Substitutions in a nanobody designed against Clostridium UspA

The target was the universal stress protein UspA from Clostridium, possibly a single domain of it: MQQSIILVCITNQVDGEKLIKEGYCMADKGNLKLKILNIQNSKQSKNIKDTRLEYLFGVCKFLNVDMQVYWGNNFSDIVIDYINRNKIKQLLLGRIPKSEQDNFISKIQETFPSIQVFIQN

The starting nanobody, numbered sequentially along its chain, was: EVKLVESGGGLVQPGGSLRLSCAASGSTSRIFTMGWYRQTPGKQRDLVADINPFGSTNYGDSVKGRFTISRDNTKNTVYLQMNSLKPEDTAVYYCYGRNFLDNEYWGQGTQVTVSS

Computed backbone of the complex, before any changes:
């Protein structure tokens, strides 16, 4: 049977672990499949001993949840392509500045009018 | 269902050491945070120490530098090494677990008594 899918989008601007936790809780309550998309700004986001990405991979592995990492600068296009390829019905986003958030959400909803968009509390 | 079983408590002289163990068994809902709380009669349970699967720890102020928490993820077991024990460390020590959804699990407790 095909479960409906909730997508969690993570960037370095948000608390990735908190966002994964919120998405995991929503997926459990709603009997949804959880997918994680982590978008890194270009290929140079690497800190010695301190990389958030390595930690988030550990969390996802612990939860048996797959996280796909994409390096790129066009966040909207990356997410739109992912939503389309994976038939995403629900989207969970972190909080970012209101104008950026509204612009992004408008783009997504224009392309996918029936998608449900949630913002991290 | 997750079951937490403590061992290693007992009576020890001031300045002595004890090592507590707690094994998680039953449903494998993967306990994210594991640790120890302690309680004296008439008081709330206080954090002694906890640890996540990646080795990140928190300690209560009164035990820092004397107690060390560690974890074996393959055995779903947490350990508390208690050194330089004082009479004020006398308490019931409860194993504690919390999964990623914040469901909490408690052991039955093991008595630690530090007395001359």
């Amino acid at each position: 049977m095909q479960q409906s899918i909730i997508l969690v989008c993570i960037t370095n601007q948000v608390d990735g672990e908190k966002l994964i936790k919120e998405g995991y809780c929503m997926a459990d309550k709603g009997n949804l499949k959880l997918k994680i998309l982590n978008i890194q700004n270009s290929k140079q986001s690497k800190n010695i001993k301190d990389t958030r990405l390595e930690y988030l991979f550990g969390v996802c592995k612990f939860l048996n949840v797959d996280m796909q990492v994409y390096w790129g600068n066009n966040f909207s296009d990356i997410v739109i392509d992912y939503i389309n390829r994976n038939k995403i019905k629900q989207l969970l986003l972190g909080r970012i500045p209101k104008s950026e958030q509204d612009n992004f959400i408008s783009k997504i909803q224009e392309t996918f009018p029936s998608i449900q968009v949630f913002i991290q509390n | 269902e997750v079951k937490l079983v403590e061992s290693g408590g007992g009576l020890v002289q001031p300045g002595g050491s004890l090592r507590l163990s707690c094994a998680a068994s039953g449903s494998t809902s993967r306990i994210f945070t594991m640790g120890w709380y302690r309680q004296t009669p008439g008081k709330q349970r206080d954090l002694v120490a906890d640890i996540n699967p990646f080795g990140s720890t928190n300690y209560g102020d009164s035990v820092k530098g004397r107690f060390t928490i560690s974890r074996d993820n393959t055995k779903n077991t947490v350990y508390l090494q208690m050194n330089s024990l004082k009479p004020e460390d006398t308490a019931v020590y409860y194993c504690y677990g919390r999964n990623f959804l914040d469901n909490e699990y408690w052991g039955q407790g093991t008595q630690v008594t530090v007395s001359s």

All structures and binding changes were computed predictions, and none was measured in the laboratory.

The first variant carried N52→Y and P53→S in the binder's CDR2, and its predicted binding was poorer than that of the starting design. N52 had grazed target Y55, and P53 had rested against target F62. The variant could not be placed reliably, possibly because serine gave up proline's rigidity and nonpolar surface.

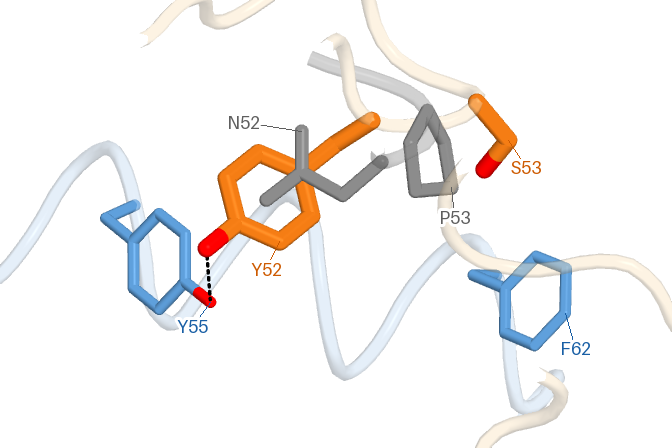
Binder N52→Y and P53→S near target Y55 and F62, with old side chains gray, new ones orange and target residues blue. These views use one predicted model apiece and draw its polar contacts as dashes; the text counts only contacts that most of the models share.

Combining F54→Y in CDR2 with F100→L in CDR3 pushed predicted binding downward. F54 had lain against target Y55, G58 and V59, and F100 against target E17, I20, K21, Y24, V59 and L63. No dependable arrangement emerged. An added hydroxyl at 54 or a smaller side chain at 100 may have suited these largely nonpolar helical surfaces less well.

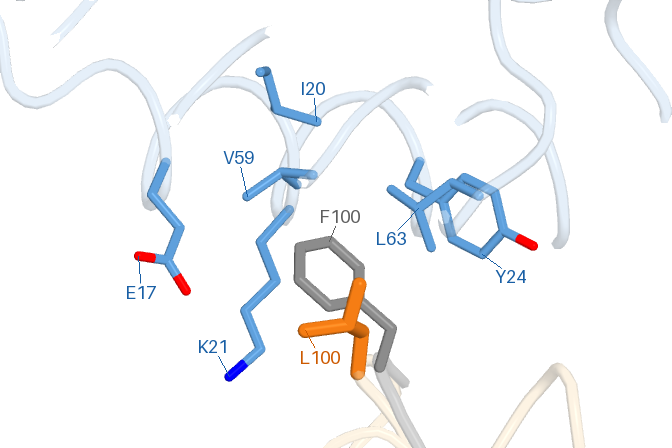
F100→L, overlaid on the earlier pose, with target I20, K21, Y24, V59 and L63.

With S29→R in CDR1 and N52→D in place, the binder was predicted to outbind the starting design. S29 had made no stable contact, whereas R29 reached target D28 and formed a salt bridge. D52 lost asparagine's light contact with target Y55. The new charge pair was the likelier cause, although it was not tested alone. Both substitutions were carried forward.

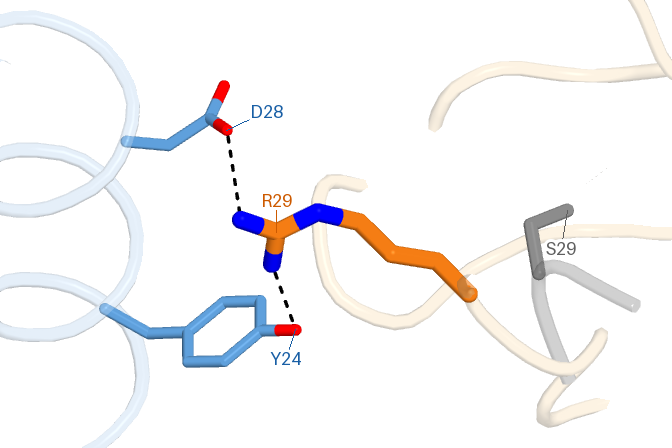
S29→R beside target Y24 and D28.

The variant with F32→G and L101→K was predicted to bind far less strongly than the best design so far. F32 in CDR1 had met target F62, and L101 in CDR3 had covered target Y24, C25 and D28. The resulting position on the target was uncertain. Glycine removed an aromatic ring altogether, and lysine's possible attraction to D28 apparently did not offset the loss of nonpolar surface.

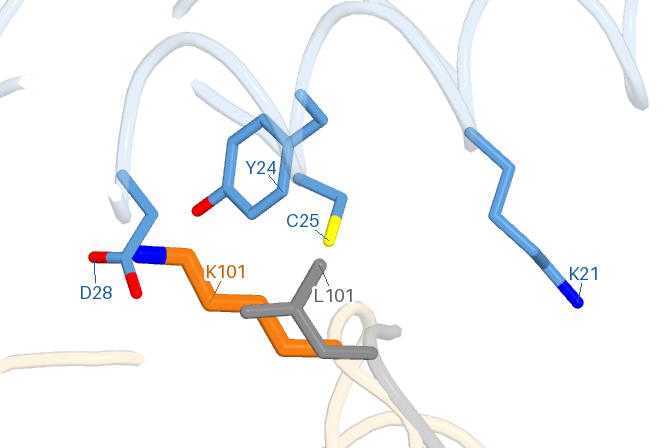
L101→K, overlaid on the earlier pose, with target K21, Y24, C25 and D28.

When F100→L was paired with D102→N, expected binding was much poorer. Binder D102 had formed a salt bridge with target K21, which F100 also touched, and neutral asparagine could not keep that charge pairing. With no reliable complex to inspect, this loss could not be separated from that of the ring at 100.

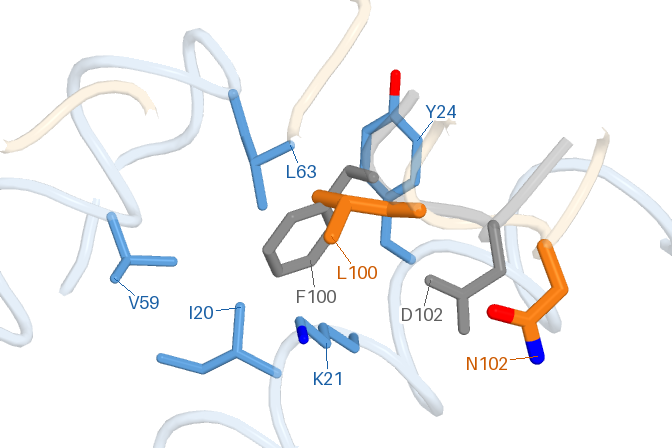
F100→L and D102→N with target I20, K21, Y24, V59 and L63.

Introducing G55→R and L101→S drove predicted binding sharply downward. The binder's G55, in CDR2, had made no lasting contact, and the variant had no well-defined placement. Serine was probably too small and polar to replace leucine against target Y24 and C25, while losing glycine may have strained the loop.

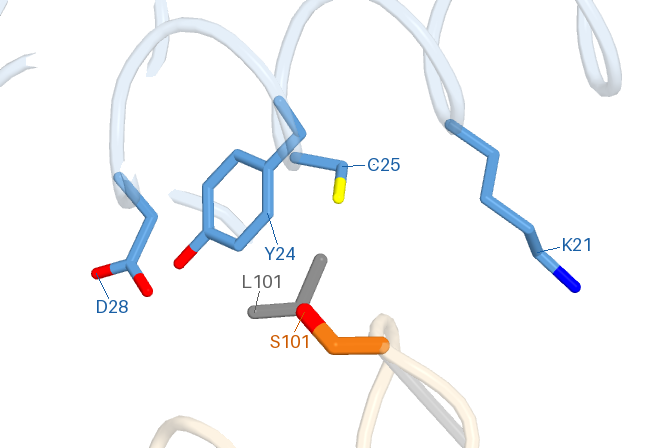
L101→S, overlaid on the earlier pose, with target K21, Y24, C25 and D28.

With I31→Y and F32→W in CDR1, the binder was predicted to fall far short of the best design so far. I31 had only brushed target F62, while F32 had sat against it. The new contacts were unresolved, but enlarging both neighbors may have crowded the loop around that ring.

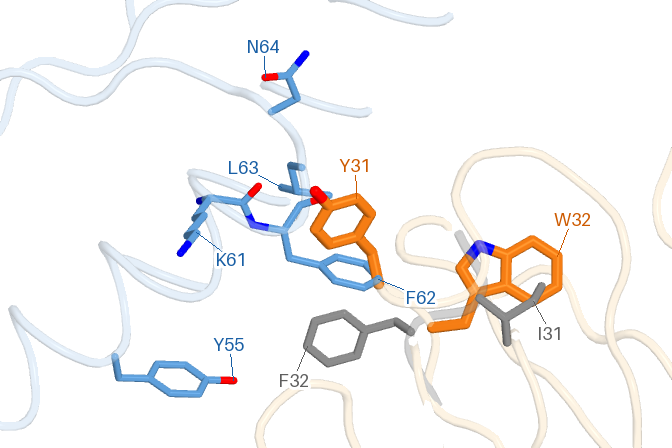
I31→Y and F32→W, overlaid on the earlier pose, near target Y55, F62 and L63.

The F54→Y and F100→I variant was expected to bind much less strongly. Both phenylalanines had contacted target V59, and the altered binder found no convincing fit. Branched isoleucine may have been unable to span target I20, Y24 and L63 as the ring had, although the tyrosine at 54 could also have been responsible.

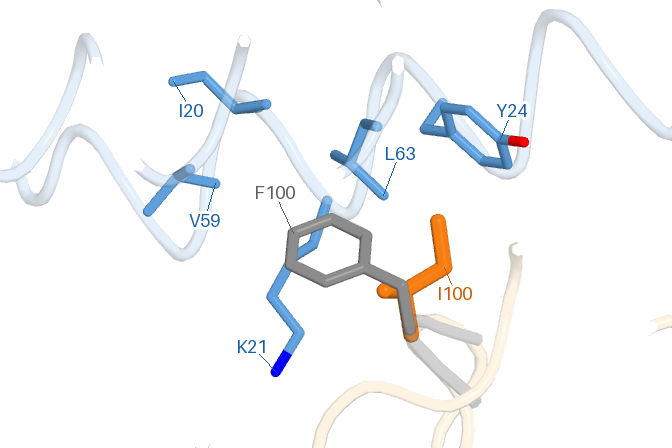
F100→I with target I20, K21, Y24, V59 and L63.

When F54→W and F100→Q were made, modelled binding was far poorer, and the complex was poorly defined. Tryptophan added bulk where F54 had approached the helix closely at target G58. Glutamine put a polar amide where F100 had met target V59 and L63. Either mismatch could have explained the decline.

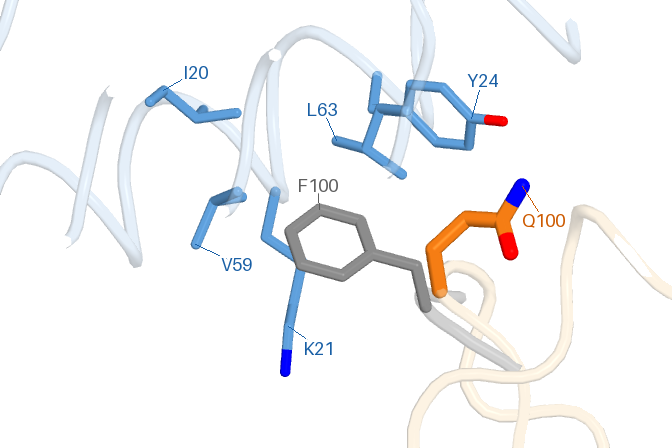
F100→Q, overlaid on the earlier pose, with target I20, K21, Y24, V59 and L63.

Together, R30→Y and I31→L in CDR1 lowered predicted binding. R30 had lain along target F62, and in the starting design had also hydrogen-bonded to its backbone, whereas I31 was only marginally involved. The variant's placement was unreliable. Tyrosine may have lacked arginine's flexible reach toward that backbone.

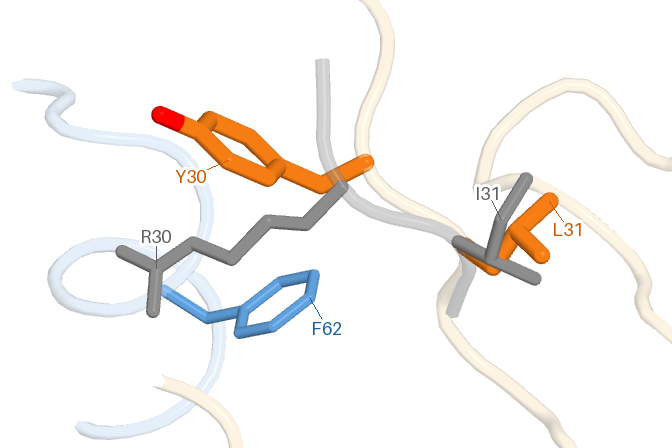
R30→Y and I31→L beside target F62.

With R29→W and F54→W, the binder was predicted to underperform the best design so far by a wide margin. Tryptophan could not reproduce the salt bridge from R29 to target D28, and at 54 it may again have been too large beside target G58 and V59. No trustworthy structure was available to distinguish these effects.

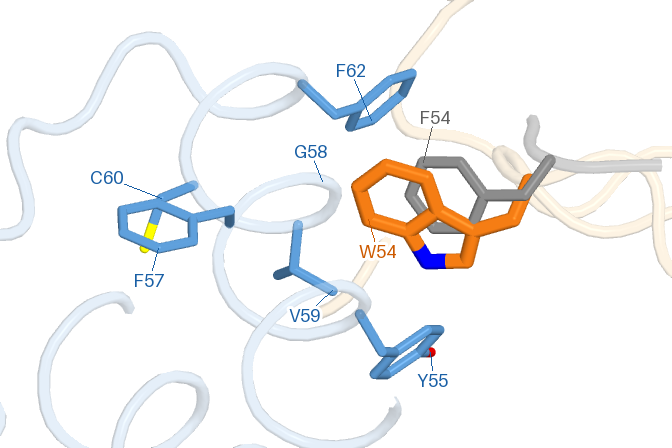
F54→W, overlaid on the earlier pose, near target Y55, G58, V59 and F62.

The variant with I31→L and F100→Y was predicted to bind more strongly than the best design so far. L31 skimmed target F62 much as isoleucine had. Y100 kept the ring against target K21, Y24, V59 and L63 but no longer contacted I20. These contacts did not explain the gain, though they suggested that the site accepted an aromatic ring with a polar tip. Both substitutions were kept.

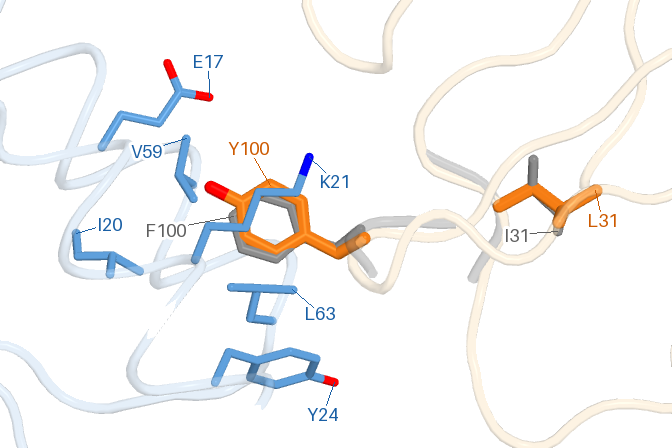
I31→L and F100→Y with target I20, K21, Y24, V59 and L63.

When F54→I and S56→A were made in CDR2, expected binding was much poorer. Isoleucine replaced the ring that had faced target Y55, G58 and V59, and alanine removed the hydroxyl from S56, which had no regular contact. The variant could not be positioned with confidence, and the cause remained unclear.

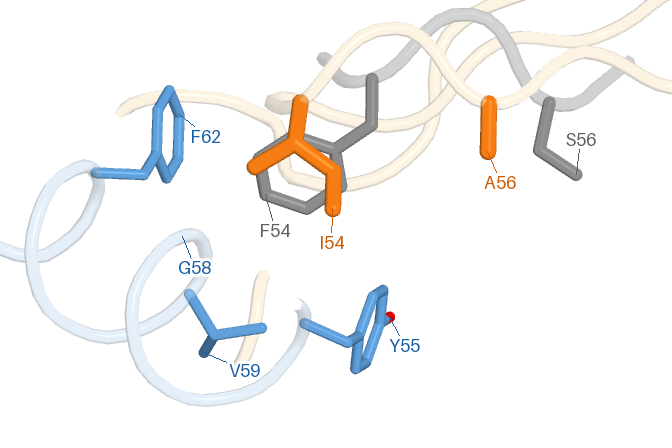
F54→I and S56→A with target Y55, G58, V59 and F62.

The pair R30→E and Y100→E pushed predicted binding steeply downward, leaving no credible binding geometry. Glutamate could not donate the hydrogen bond that R30 had made to the backbone of target F62. At 100, it replaced a ring with a charge beside target V59 and L63, a probable penalty despite the nearby K21.

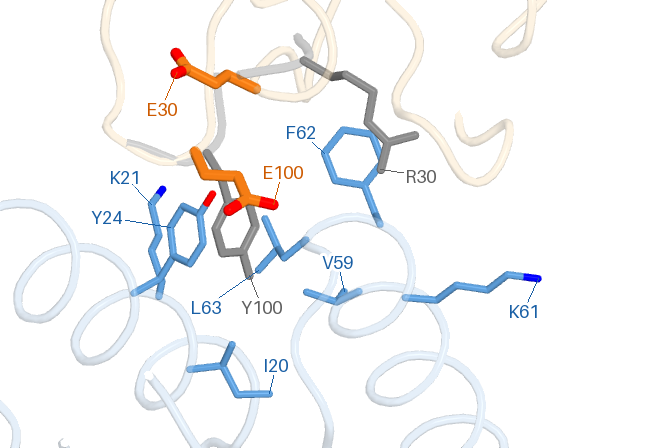
R30→E and Y100→E, overlaid on the earlier pose, near target K21, Y24, V59, F62 and L63.

With P53→S and D102→Y in place, the binder was expected to bind far more weakly. The variant gave up both the proline against target F62 and the acid paired with target K21, and its orientation was uncertain. Each position had now been altered in two weaker variants, suggesting that these contacts mattered without isolating either.

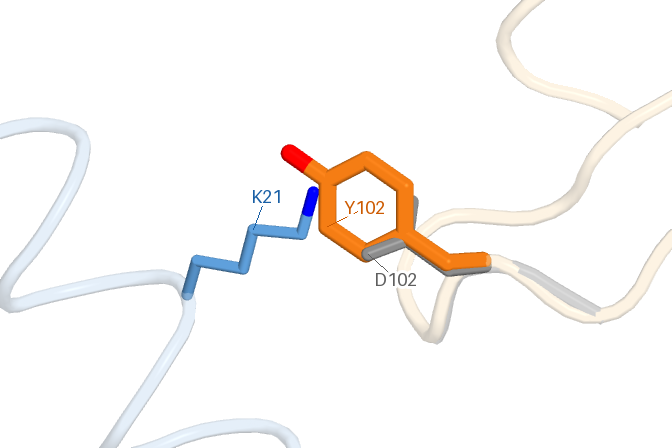
D102→Y, overlaid on the earlier pose, beside target K21.

The variant with F54→I and N99→T was predicted to bind far more strongly than the best design so far. I54 retained phenylalanine's contacts with target Y55, G58 and V59, while position 99 in CDR3 made no stable contact before or after. Elsewhere, binder F32 gained contact with target V59, and binder D52 formed a hydrogen bond to target Y55. The smaller isoleucine may have allowed closer seating, but its opposite result alongside S56→A meant that it could not be credited alone. T99 may have helped by shaping its loop. Both substitutions were carried forward.

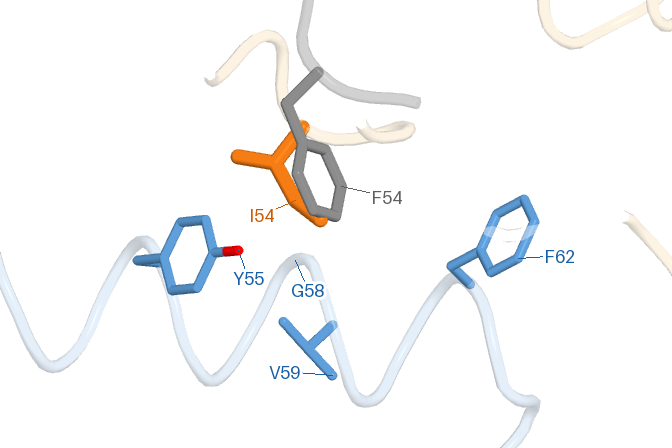
F54→I with target Y55, G58, V59 and F62.

When F32→M and S56→I were made, predicted binding was far poorer. F32 had bridged target V59 and F62, and S56 now lay at the edge of target Y55. No firm placement was obtained. Flexible methionine may have filled the ring's space poorly, or isoleucine may have crowded CDR2.

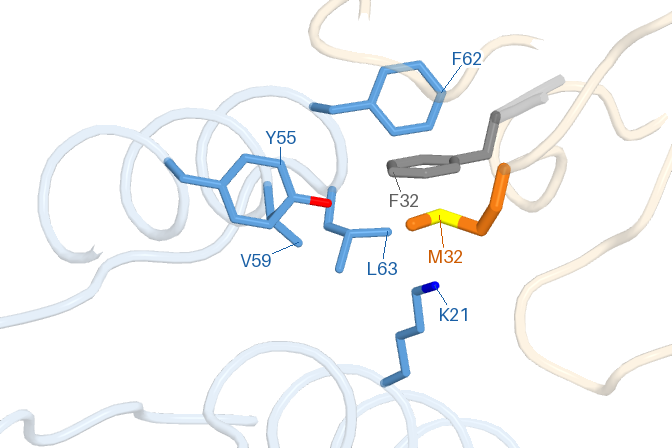
F32→M near target Y55, V59, F62 and L63.

The best design overall combined S29→R, I31→L, N52→D, F54→I, N99→T and F100→Y. It was predicted to bind far better than the starting design, with a moderately confident interface. Its sequence was: EVKLVESGGGLVQPGGSLRLSCAASGSTRRLFTMGWYRQTPGKQRDLVADIDPIGSTNYGDSVKGRFTISRDNTKNTVYLQMNSLKPEDTAVYYCYGRTYLDNEYWGQGTQVTVSS

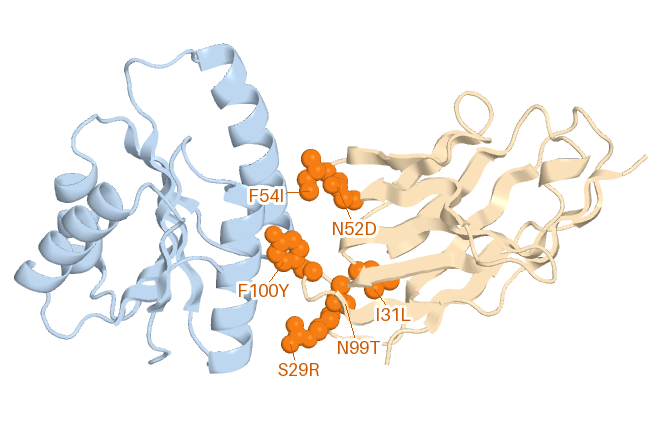
The final complex, with the target pale blue, the binder pale orange and side chains that differ from the start as orange spheres.

Overall, the predictions favored nonpolar coverage of the target's helices, supported by complementary charges. The binder's preferred core had an aromatic ring at 100 against target Y24, V59 and L63, leucine at 101 against Y24 and C25, and isoleucine or phenylalanine at 54 against Y55, G58 and V59. Binder F32, P53 and R30 surrounded target F62, with R30 also bonding to its backbone. The favored polar contacts joined binder R29 to target D28, binder D102 to target K21, and binder D52 to target Y55.

The predictions disfavored variants that lost the ring at 32 or 100, enlarged 32 or 54, put polar side chains at 53 or 101, replaced R30 or S56, or removed either salt bridge. Because every variant changed two residues, these preferences remained inferences from paired substitutions.